# Antibody substitutions at the surface of RsfS

The target is the ribosomal silencing factor RsfS from Clostridia: MTPEQTLEAIVRAADSKKARDITAIRVFEQTTLTDYFVVMTGTSTTHIRALSEEIELKLKREHEVVPHHIEGITSNWILMDYTSVVVHIFLEEARELYAIERLWSDAQKVDVEPYLVKKEEEAK

The starting binder is an antibody Fv with heavy and light variable domains: VH: QVQLVQSGAEVKKPGASVKVSCKAFGYTFTDYIMHWVRQAPGQGLEWVGWIFPRRGKTRYAQKFQGRVTMTRDTSISTAYMELSRLRSDDTAVYYCARNTVIYFFELDSWGQGTMVTVSS VL: DIQMTQSPSSVSASVGDRVTIACQASQYIYDPLNWYQQRPGKAPQLLIYKASNLQSGVPSRFSGSGSGTDFTLTINSLQPEDFATYYCQQDNGLPFTFGGGTKLEIK

Structure prediction before any mutation:
């Protein structure tokens, strides 16, 4: 899969499990470490683990892609290294602390809206 | 091989400033956060702050806010820490140490340390 | 700030002994807990990251465990080169903080 196809599959899987505030950042021109970061928020340690499991399951089952490394399964921050795409799944407080997207604020944000499921608007 | 080489020992009077340098070798300087950690004689370790060299963004421990400035020169792969309005309790060995922003926030490589002595 | 309390502050042991060093956080920190070894006159060196992961090149006689607030470094079959000071460090919240250290001395 291309890095962009991997990115799309990750975002679709995460959105299907209701990840919050999914942000993708193209860092190819800024670093050799990876091509993309994908950052998202879960509501609890159970939720971020469920997000990680859904991403792993969907990419393996539908695309035969497995991560090089997963770290932090019992933490407030799960990292999934797909080589060309690195996924960060945070609890909100950890996301603000580590501020990955602020460190790379000179990088181009990727429009992920096409990969998200349209949701019915709810009353206040 | 990753190596961090720091500037030499400094002796300063109270009220002065000191600027310690840390030159990086063996890796892409702008891909890693550089931390500064100090150790007073016979004491434990104390985190001072970090700089991300790519954009020069910094975070300081609140205790040092207003007295510490961290900078870098990416053309020579060198980070700097300047501490102003020195007091005798700033006497310590000052270490630079790096971590990757990709995987972990652990300090996997350390400089040799720079002794800063503040005495009247 | 998250306070890290190490115990004991020092320990005397013999080559071949098993030594356990404790580290306690003042609040829940999950597993972002690292251990460093510092030999006299040298910079610290990373031993263990995220509570239980051995850094590359570290002998298997070192192990770490724990999560939340209570963490342990264990050295099995102590060797002469293991006599040093050991520090835990949390990276769950700013400022990053270290324990007070545990000095391991030869008996």
């Amino acid at each position: 899969m291309t890095p962009e196809q991997t990115l799309e599959a990750i975002v679709r899987a995460a959105d299907s499990k209701k990840a919050r505030d999914i942000t993708a950042i193209r860092v190819f021109e800024q670093t050799t470490l990876t091509d993309y970061f994908v950052v998202m928020t879960g509501t609890s340690t159970t939720h971020i683990r469920a997000l990680s499991e859904e991403i792993e399951l969907k990419l393996k089952r539908e695309h035969e892609v497995v991560p090089h490394h997963i770290e932090g399964i019992t933490s407030n921050w799960i990292l999934m290294d797909y080589t060309s795409v690195v996924v960060h799944i945070f609890l909100e407080e950890a996301r603000e602390l580590y501020a990955i997207e602020r460190l790379w604020s000179d990088a181009q944000k990727v429009d992920v809206e096409p990969y998200l499921v349209k949701k019915e608007e709810e009353a206040k | 091989q990753v190596q961090l080489v720091q500037s030499g020992a400094e002796v300063k009077k109270p009220g002065a400033s000191v600027k310690v340098s840390c030159k990086a070798f063996g890796y892409t300087f702008t891909d890693y956060i550089m931390h500064w950690v100090r150790q007073a004689p016979g004491q434990g370790l104390e985190w001072v702050g970090w700089i991300f060299p790519r954009r020069g963004k910094t975070r300081y421990a609140q205790k040092f806010q207003g007295r510490v400035t961290m900078t870098r020169d990416t053309s020579i792969s060198t980070a700097y820490m300047e501490l102003s309005r020195l007091r005798s309790d700033d006497t310590a060995v000052y270490y630079c140490a790096r971590n990757t922003v990709i995987y972990f926030f652990e300090l996997d490589s350390w400089g040799q340390g720079t002794m800063v002595t503040v005495s009247s | 700030d998250i306070q890290m309390t190490q115990s004991p502050s020092s320990v005397s042991a013999s080559v071949g002994d098993r030594v356990t060093i404790a580290c306690q956080a003042s609040q829940y920190i999950y597993d972002p807990l690292n251990w460093y070894q510092q030999r006299p006159g040298k910079a610290p060196q990373l031993l263990i990251y995220k509570a239980s992961n051995l850094q590359s090149g570290v002998p298997s006689r070192f192990s770490g465990s724990g999560s939340g607030t209570d963490f342990t470094l264990t050295i099995n079959s102590l060797q002469p080169e293991d006599f040093a000071t050991y520090y835990c460090q949390q990276d769950n919240g700013l400022p990053f903080t270290f324990g007070g250290g545990t000095k391991l001395e030869i008996k």

The site spans helices, strands and loops of the target. It offers hydrophobic side chains such as Leu33, Trp77, Leu97, Leu103 and Trp104, alongside polar ones such as Thr31, Ser75 and Asn76. Residues are numbered sequentially along each chain, rather than by an antibody convention.

All structures and binding effects described here are computed predictions, and none has been measured.

## Candidate 1

What happens on changing heavy aspartate 31 to phenylalanine?

Prediction: The candidate is far inferior by the score, so the starting design remains the running best. In CDR-H1, heavy Asp31 hydrogen-bonds to target Thr31 and rests against both that residue and Leu33. A phenylalanine side chain cannot make this bond and needs much more room. Either could matter, but the variant has no reliable placement on the target from which to read new contacts.

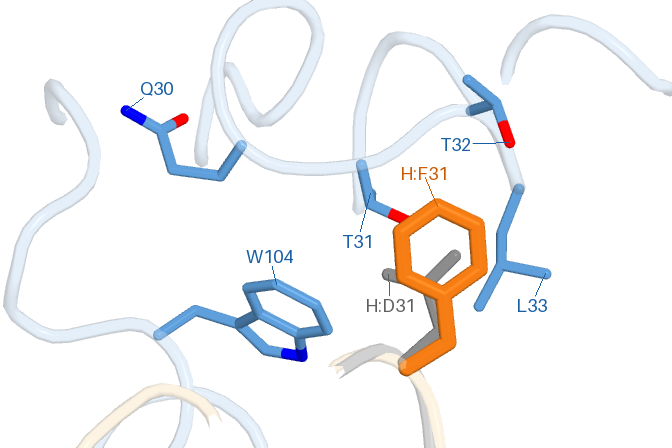
Heavy aspartate 31 to phenylalanine is overlaid on the earlier pose, with the old side chain gray, the new one orange, and target residues including Thr31 and Leu33 blue. Only one of the repeated predictions is pictured each time, with dashes for its possible hydrogen bonds; the text goes by what most predictions agree on, which may be fewer bonds.

## Candidate 2

How does the substitution of light glycine 93 to tyrosine fare?

Prediction: It is predicted to destabilize the complex greatly and is not kept. Light Gly93, in CDR-L3, only grazes target Leu97, and with tyrosine the binding arrangement becomes uncertain. There may be no space for a ring, or the loop may need a backbone shape that glycine adopts more easily.

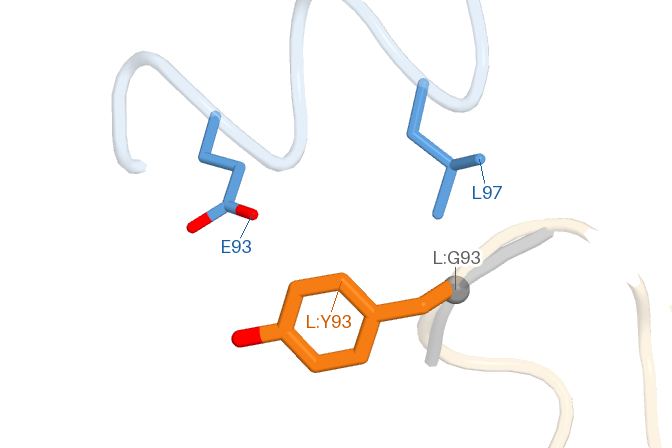
Light glycine 93 to tyrosine is overlaid on the earlier pose beside target Glu93 and Leu97.

## Candidate 3

What is the effect of heavy aspartate 31 to methionine?

Prediction: By the score, this is far inferior to the running best, which stays in place. Methionine is flexible and could in principle adapt to target Leu33, but it is a poor replacement for aspartate as a hydrogen-bond partner of target Thr31. No dependable model of the complex emerges, suggesting that flexibility does not make up for the missing carboxylate.

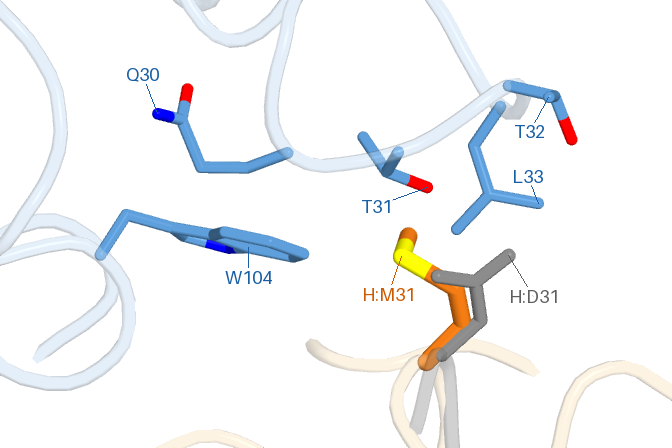
Heavy aspartate 31 to methionine is placed on the earlier pose near target Thr31, Leu33 and Trp104.

## Candidate 4

How does heavy aspartate 31 to leucine compare with the running best?

Prediction: A large destabilization is predicted, and aspartate stays. Leucine branches at the same carbon as aspartate and is closer to it in shape, but it offers target Thr31 methyl groups in place of oxygens. Its contacts cannot be assigned with confidence, though the result hints that polarity matters here as well as size.

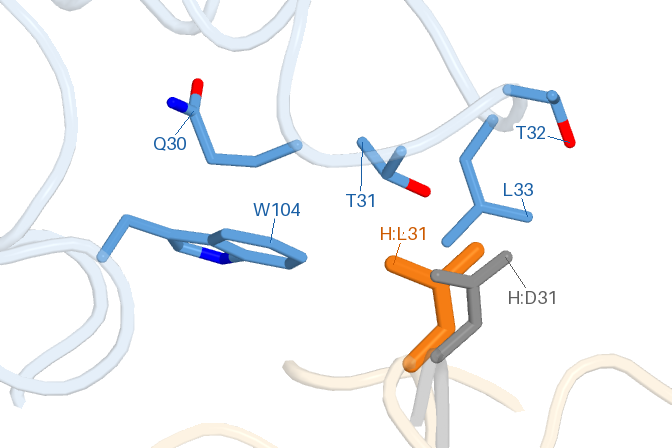
Heavy aspartate 31 to leucine is superimposed on the earlier pose with target Thr31, Thr32 and Leu33.

## Candidate 5

What follows from changing heavy aspartate 31 to isoleucine?

Prediction: This candidate is also far inferior by the score and is set aside. Isoleucine's side chain cannot hydrogen-bond to target Thr31, and the antibody's placement is again unresolved. Since hydrophobic side chains of quite different shapes fare alike, the likeliest shared cause is the loss of a small, charged hydrogen-bond acceptor.

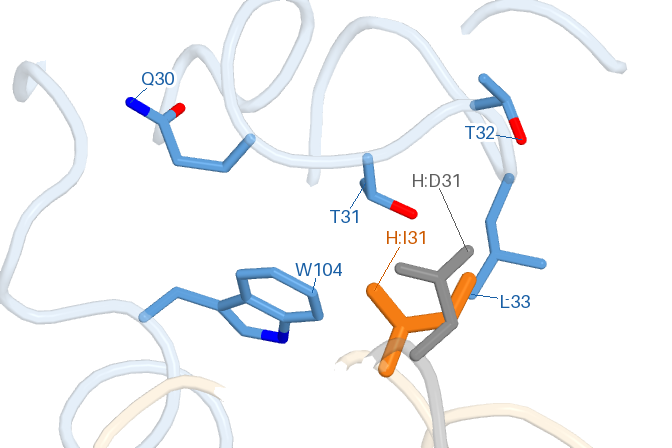
Heavy aspartate 31 to isoleucine is overlaid on the earlier pose near target Gln30, Thr31 and Leu33.

## Candidate 6

What does heavy phenylalanine 52 to asparagine do to the complex?

Prediction: The substitution is predicted to destabilize it severely, leaving the starting design as the running best. Heavy Phe52, in CDR-H2, lies against target Leu103 and Trp104. The asparagine variant yields no trustworthy binding geometry, plausibly because a small polar amide covers this hydrophobic patch poorly.

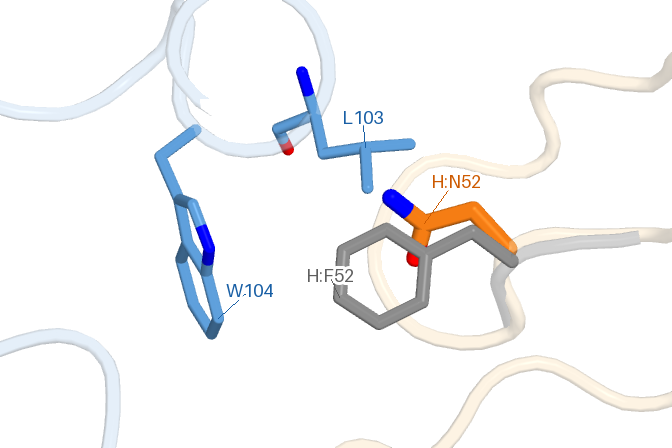
Heavy phenylalanine 52 to asparagine is set on the earlier pose beside target Leu103 and Trp104.

## Candidate 7

How does the design respond to heavy lysine 57 to aspartate?

Prediction: It is superior by the score and becomes the running best. Heavy Lys57, in CDR-H2, makes only glancing contact with target Arg102, another positively charged residue. The shorter aspartate settles against target Leu103. Besides adding this contact, the substitution probably helps by putting a complementary charge near the arginine.

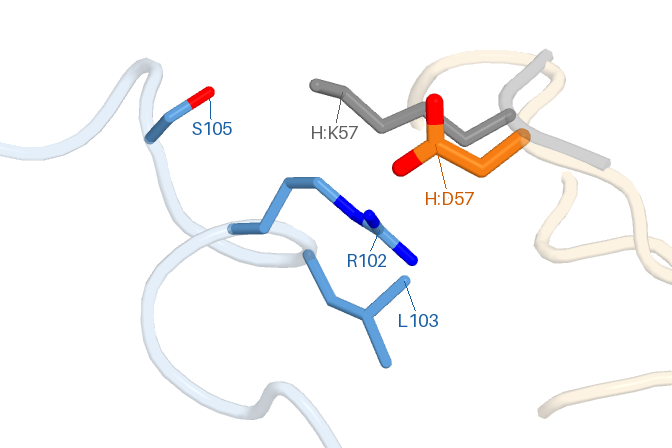
Heavy lysine 57 to aspartate is shown with target Arg102, Leu103 and Ser105.

## Candidate 8

With heavy Asp57 in place, what comes of changing heavy phenylalanine 104 to glycine?

Prediction: The change is predicted to stabilize the complex and is carried forward. In the running best, this CDR-H3 phenylalanine leans on target Trp77, which glycine scarcely reaches. Elsewhere, heavy Phe105 and light Phe96 gain packing against target Leu97, while the backbone of light Asp91 loses its hydrogen bond to target Tyr98. Removing the ring may give neighbouring residues the room or flexibility to fit more closely.

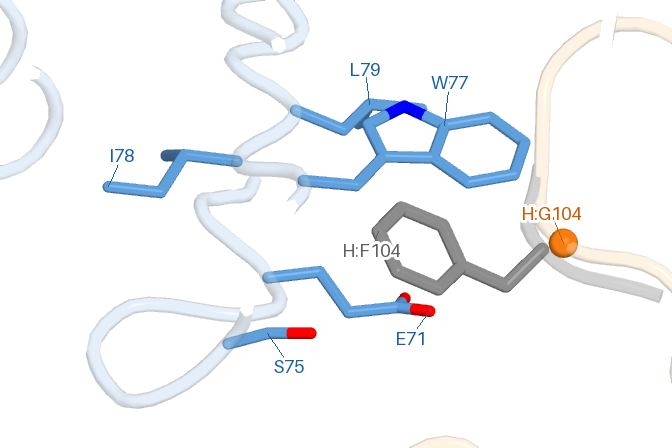
Heavy phenylalanine 104 to glycine appears beside target Glu71, Trp77 and Leu79.

## Candidate 9

Where does heavy isoleucine 102 to valine leave the design?

Prediction: It is about level by the score, and the running best keeps isoleucine. Heavy Ile102, in CDR-H3, nestles against target Leu33, Phe37 and Val86, and its backbone hydrogen-bonds to target Tyr98. Valine, one carbon smaller, merely brushes target Leu79 and Hist88's neighbourhood. The contacts do not explain why this loss costs so little.

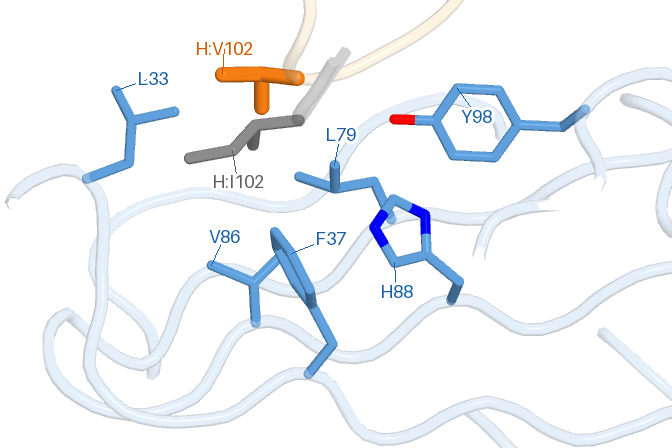
Heavy isoleucine 102 to valine is shown among target Leu33, Phe37, Leu79, Val86, His88 and Tyr98.

## Candidate 10

What is the outcome of light proline 32 to tyrosine?

Prediction: The complex is predicted to be strongly destabilized, so the substitution is dropped. Light Pro32, in CDR-L1, is just within reach of target Ser75 and Asn76. Tyrosine may be too bulky for the space beside this target loop, although the variant's position is too uncertain to show a clash.

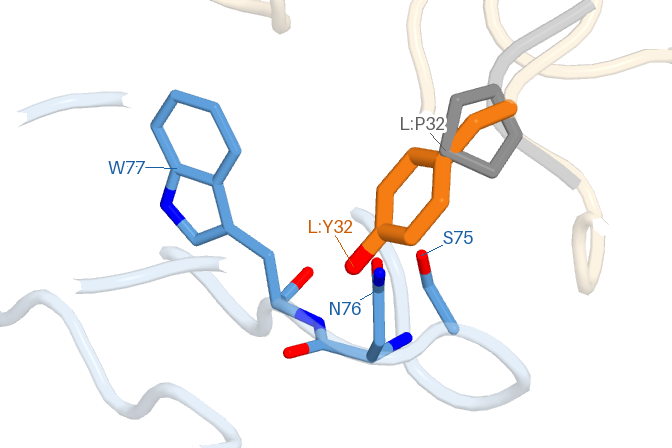
Light proline 32 to tyrosine is overlaid on the earlier pose with target Ser75, Asn76 and Trp77.

## Candidate 11

How does light tyrosine 30 to isoleucine affect the design?

Prediction: The result is far inferior by the score, and tyrosine is retained. Light Tyr30, in CDR-L1, spreads across target Thr45, Ser75, Asn76 and Leu91, whereas isoleucine reaches only Ser75 and Asn76. Light Lys50 also loses contact with target Glu71, and light Asn92 loses its hydrogen bond to target Asn76. The broad aromatic ring seems to cover this surface in a way that a compact, branched side chain cannot.

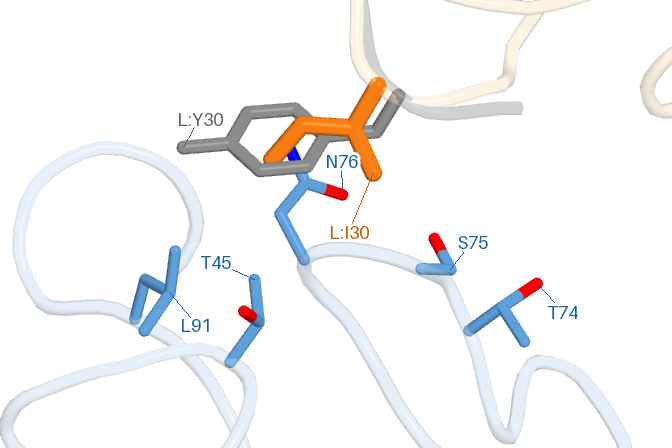
Light tyrosine 30 to isoleucine is drawn with target Thr45, Ser75, Asn76 and Leu91.

## Candidate 12

What results from heavy arginine 54 to serine?

Prediction: This is predicted to destabilize the complex and is not adopted. Heavy Arg54, in CDR-H2, hydrogen-bonds to the backbone of target Gln30 and lies along that residue and Trp104. Serine keeps only a faint contact with Gln30.

New hydrogen bonds link heavy Asp31 to target Thr32 and heavy Arg59 to the backbone of target Leu97. However, heavy Ile102 loses its packing against target Phe37, as do heavy Phe105 and light Phe96 against target Leu97. The added bonds apparently do not repay the lost reach and packing.

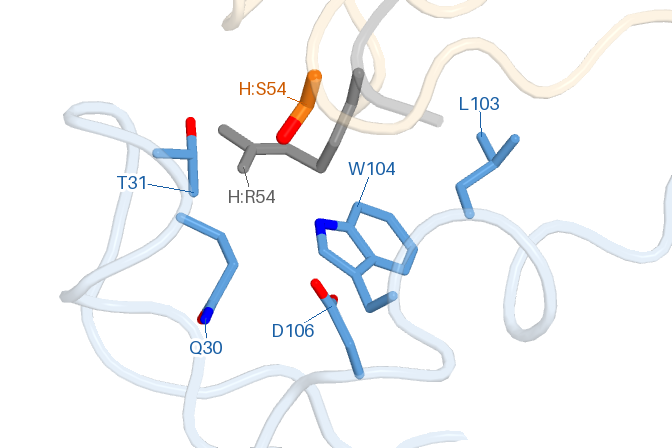
Heavy arginine 54 to serine appears with target Gln30, Leu103, Trp104 and Asp106.

## Candidate 13

What is the outcome of light proline 32 to asparagine?

Prediction: The candidate is superior by the score and takes over as the running best. Where proline only skims target Ser75 and Asn76, asparagine hydrogen-bonds to Asn76. Light Tyr30 also gains a hydrogen bond to target Glu93, although light Lys50 no longer rests on target Glu71. Taken with the tyrosine variant at position 32, this suggests a space suited to a modest polar side chain.

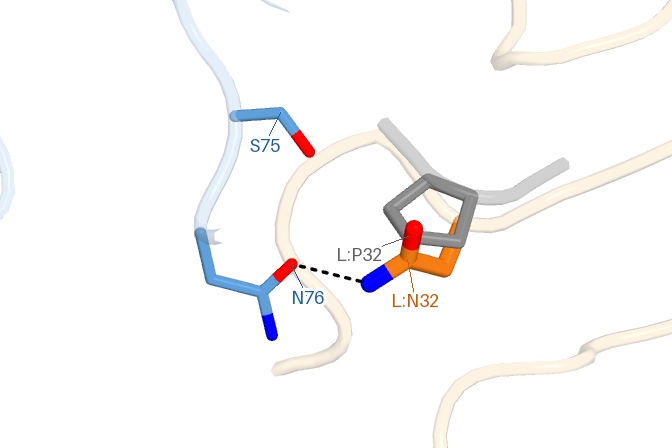
Light proline 32 to asparagine is shown next to target Ser75 and Asn76.

## Candidate 14

With light Asn32 carried forward, how does light tyrosine 30 to arginine fare?

Prediction: It is predicted to destabilize the complex greatly, and the running best is unchanged. Arginine keeps contact with target Asn76 and replaces the hydrogen bond to Glu93 with a salt bridge, but it gives up target Thr45 and Leu91. Light Asn32 loses its bond to target Asn76, and packing is lost between heavy Val101 and target Trp104 and between heavy Ile102 and target Leu33. As with isoleucine, the missing ring is a plausible cause, even with a charge pair in its place.

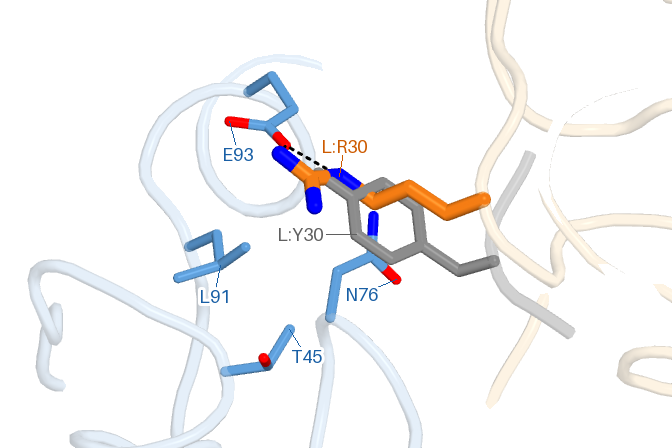
Light tyrosine 30 to arginine is drawn among target Thr45, Asn76, Leu91 and Glu93.

## Candidate 15

What happens on changing heavy phenylalanine 52 to leucine?

Prediction: The score is essentially unchanged, and phenylalanine stays. Leucine contacts target Arg102 and Leu103, where the ring covers Leu103 and Trp104. The backbone of heavy Ile102 gains a hydrogen bond to target Tyr98, while light Tyr30 and light Asn92 lose theirs to target Glu93 and Asn76, respectively. Set against the asparagine variant, this suggests that hydrophobic character matters more than aromaticity at heavy position 52.

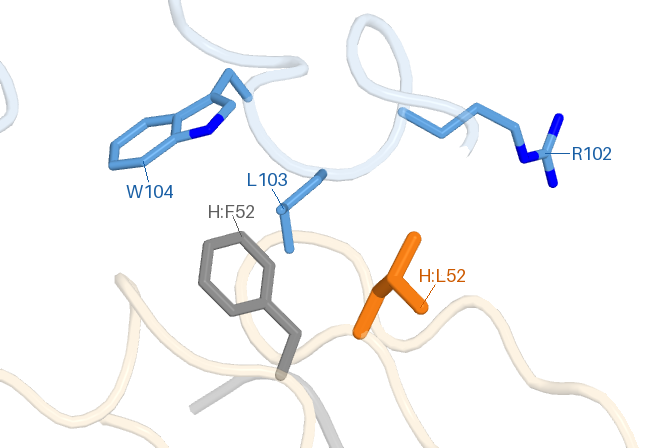
Heavy phenylalanine 52 to leucine appears beside target Arg102, Leu103 and Trp104.

## Which design is best overall?

Candidate 13 is far superior to the start by the score. It combines heavy lysine 57 to aspartate, heavy phenylalanine 104 to glycine and light proline 32 to asparagine. Its interface is modelled with confidence and includes a salt bridge between heavy Asp57 and target Arg102.

Its sequence is: VH: QVQLVQSGAEVKKPGASVKVSCKAFGYTFTDYIMHWVRQAPGQGLEWVGWIFPRRGDTRYAQKFQGRVTMTRDTSISTAYMELSRLRSDDTAVYYCARNTVIYGFELDSWGQGTMVTVSS VL: DIQMTQSPSSVSASVGDRVTIACQASQYIYDNLNWYQQRPGKAPQLLIYKASNLQSGVPSRFSGSGSGTDFTLTINSLQPEDFATYYCQQDNGLPFTFGGGTKLEIK

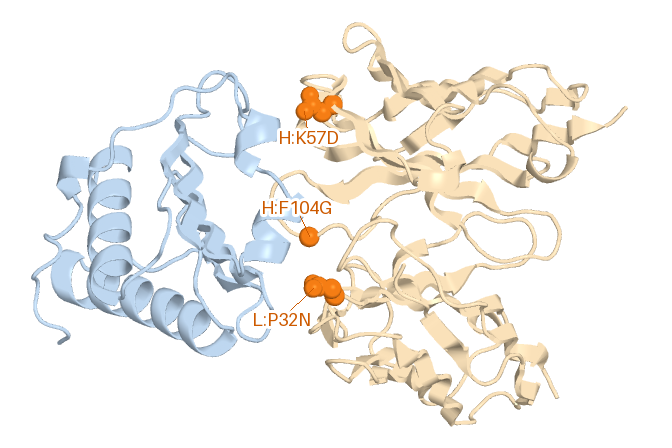
The whole final complex shows the target in pale blue and the binder in pale orange, with side chains that differ from the start as orange spheres.

## What does this target want from a binder?

On the heavy chain, the predictions favor aspartate at 31 to hydrogen-bond with target Thr31, a hydrophobic residue at 52 against target Leu103, a long arginine at 54 reaching target Gln30 and Trp104, and aspartate at 57 near target Arg102. In CDR-H3, they prefer glycine to phenylalanine at 104, with the flanking aromatics covering target Trp77, and accept isoleucine or valine at 102.

On the light chain, they favor tyrosine at 30, spanning target Thr45, Asn76 and Leu91, and a small hydrogen-bonding asparagine at 32 facing target Asn76.

The predictions argue against hydrophobic replacements at heavy 31, small polar residues at heavy 52 or 54, tyrosine's bulk at light 32 or 93, and trading the ring at light 30 for isoleucine or arginine.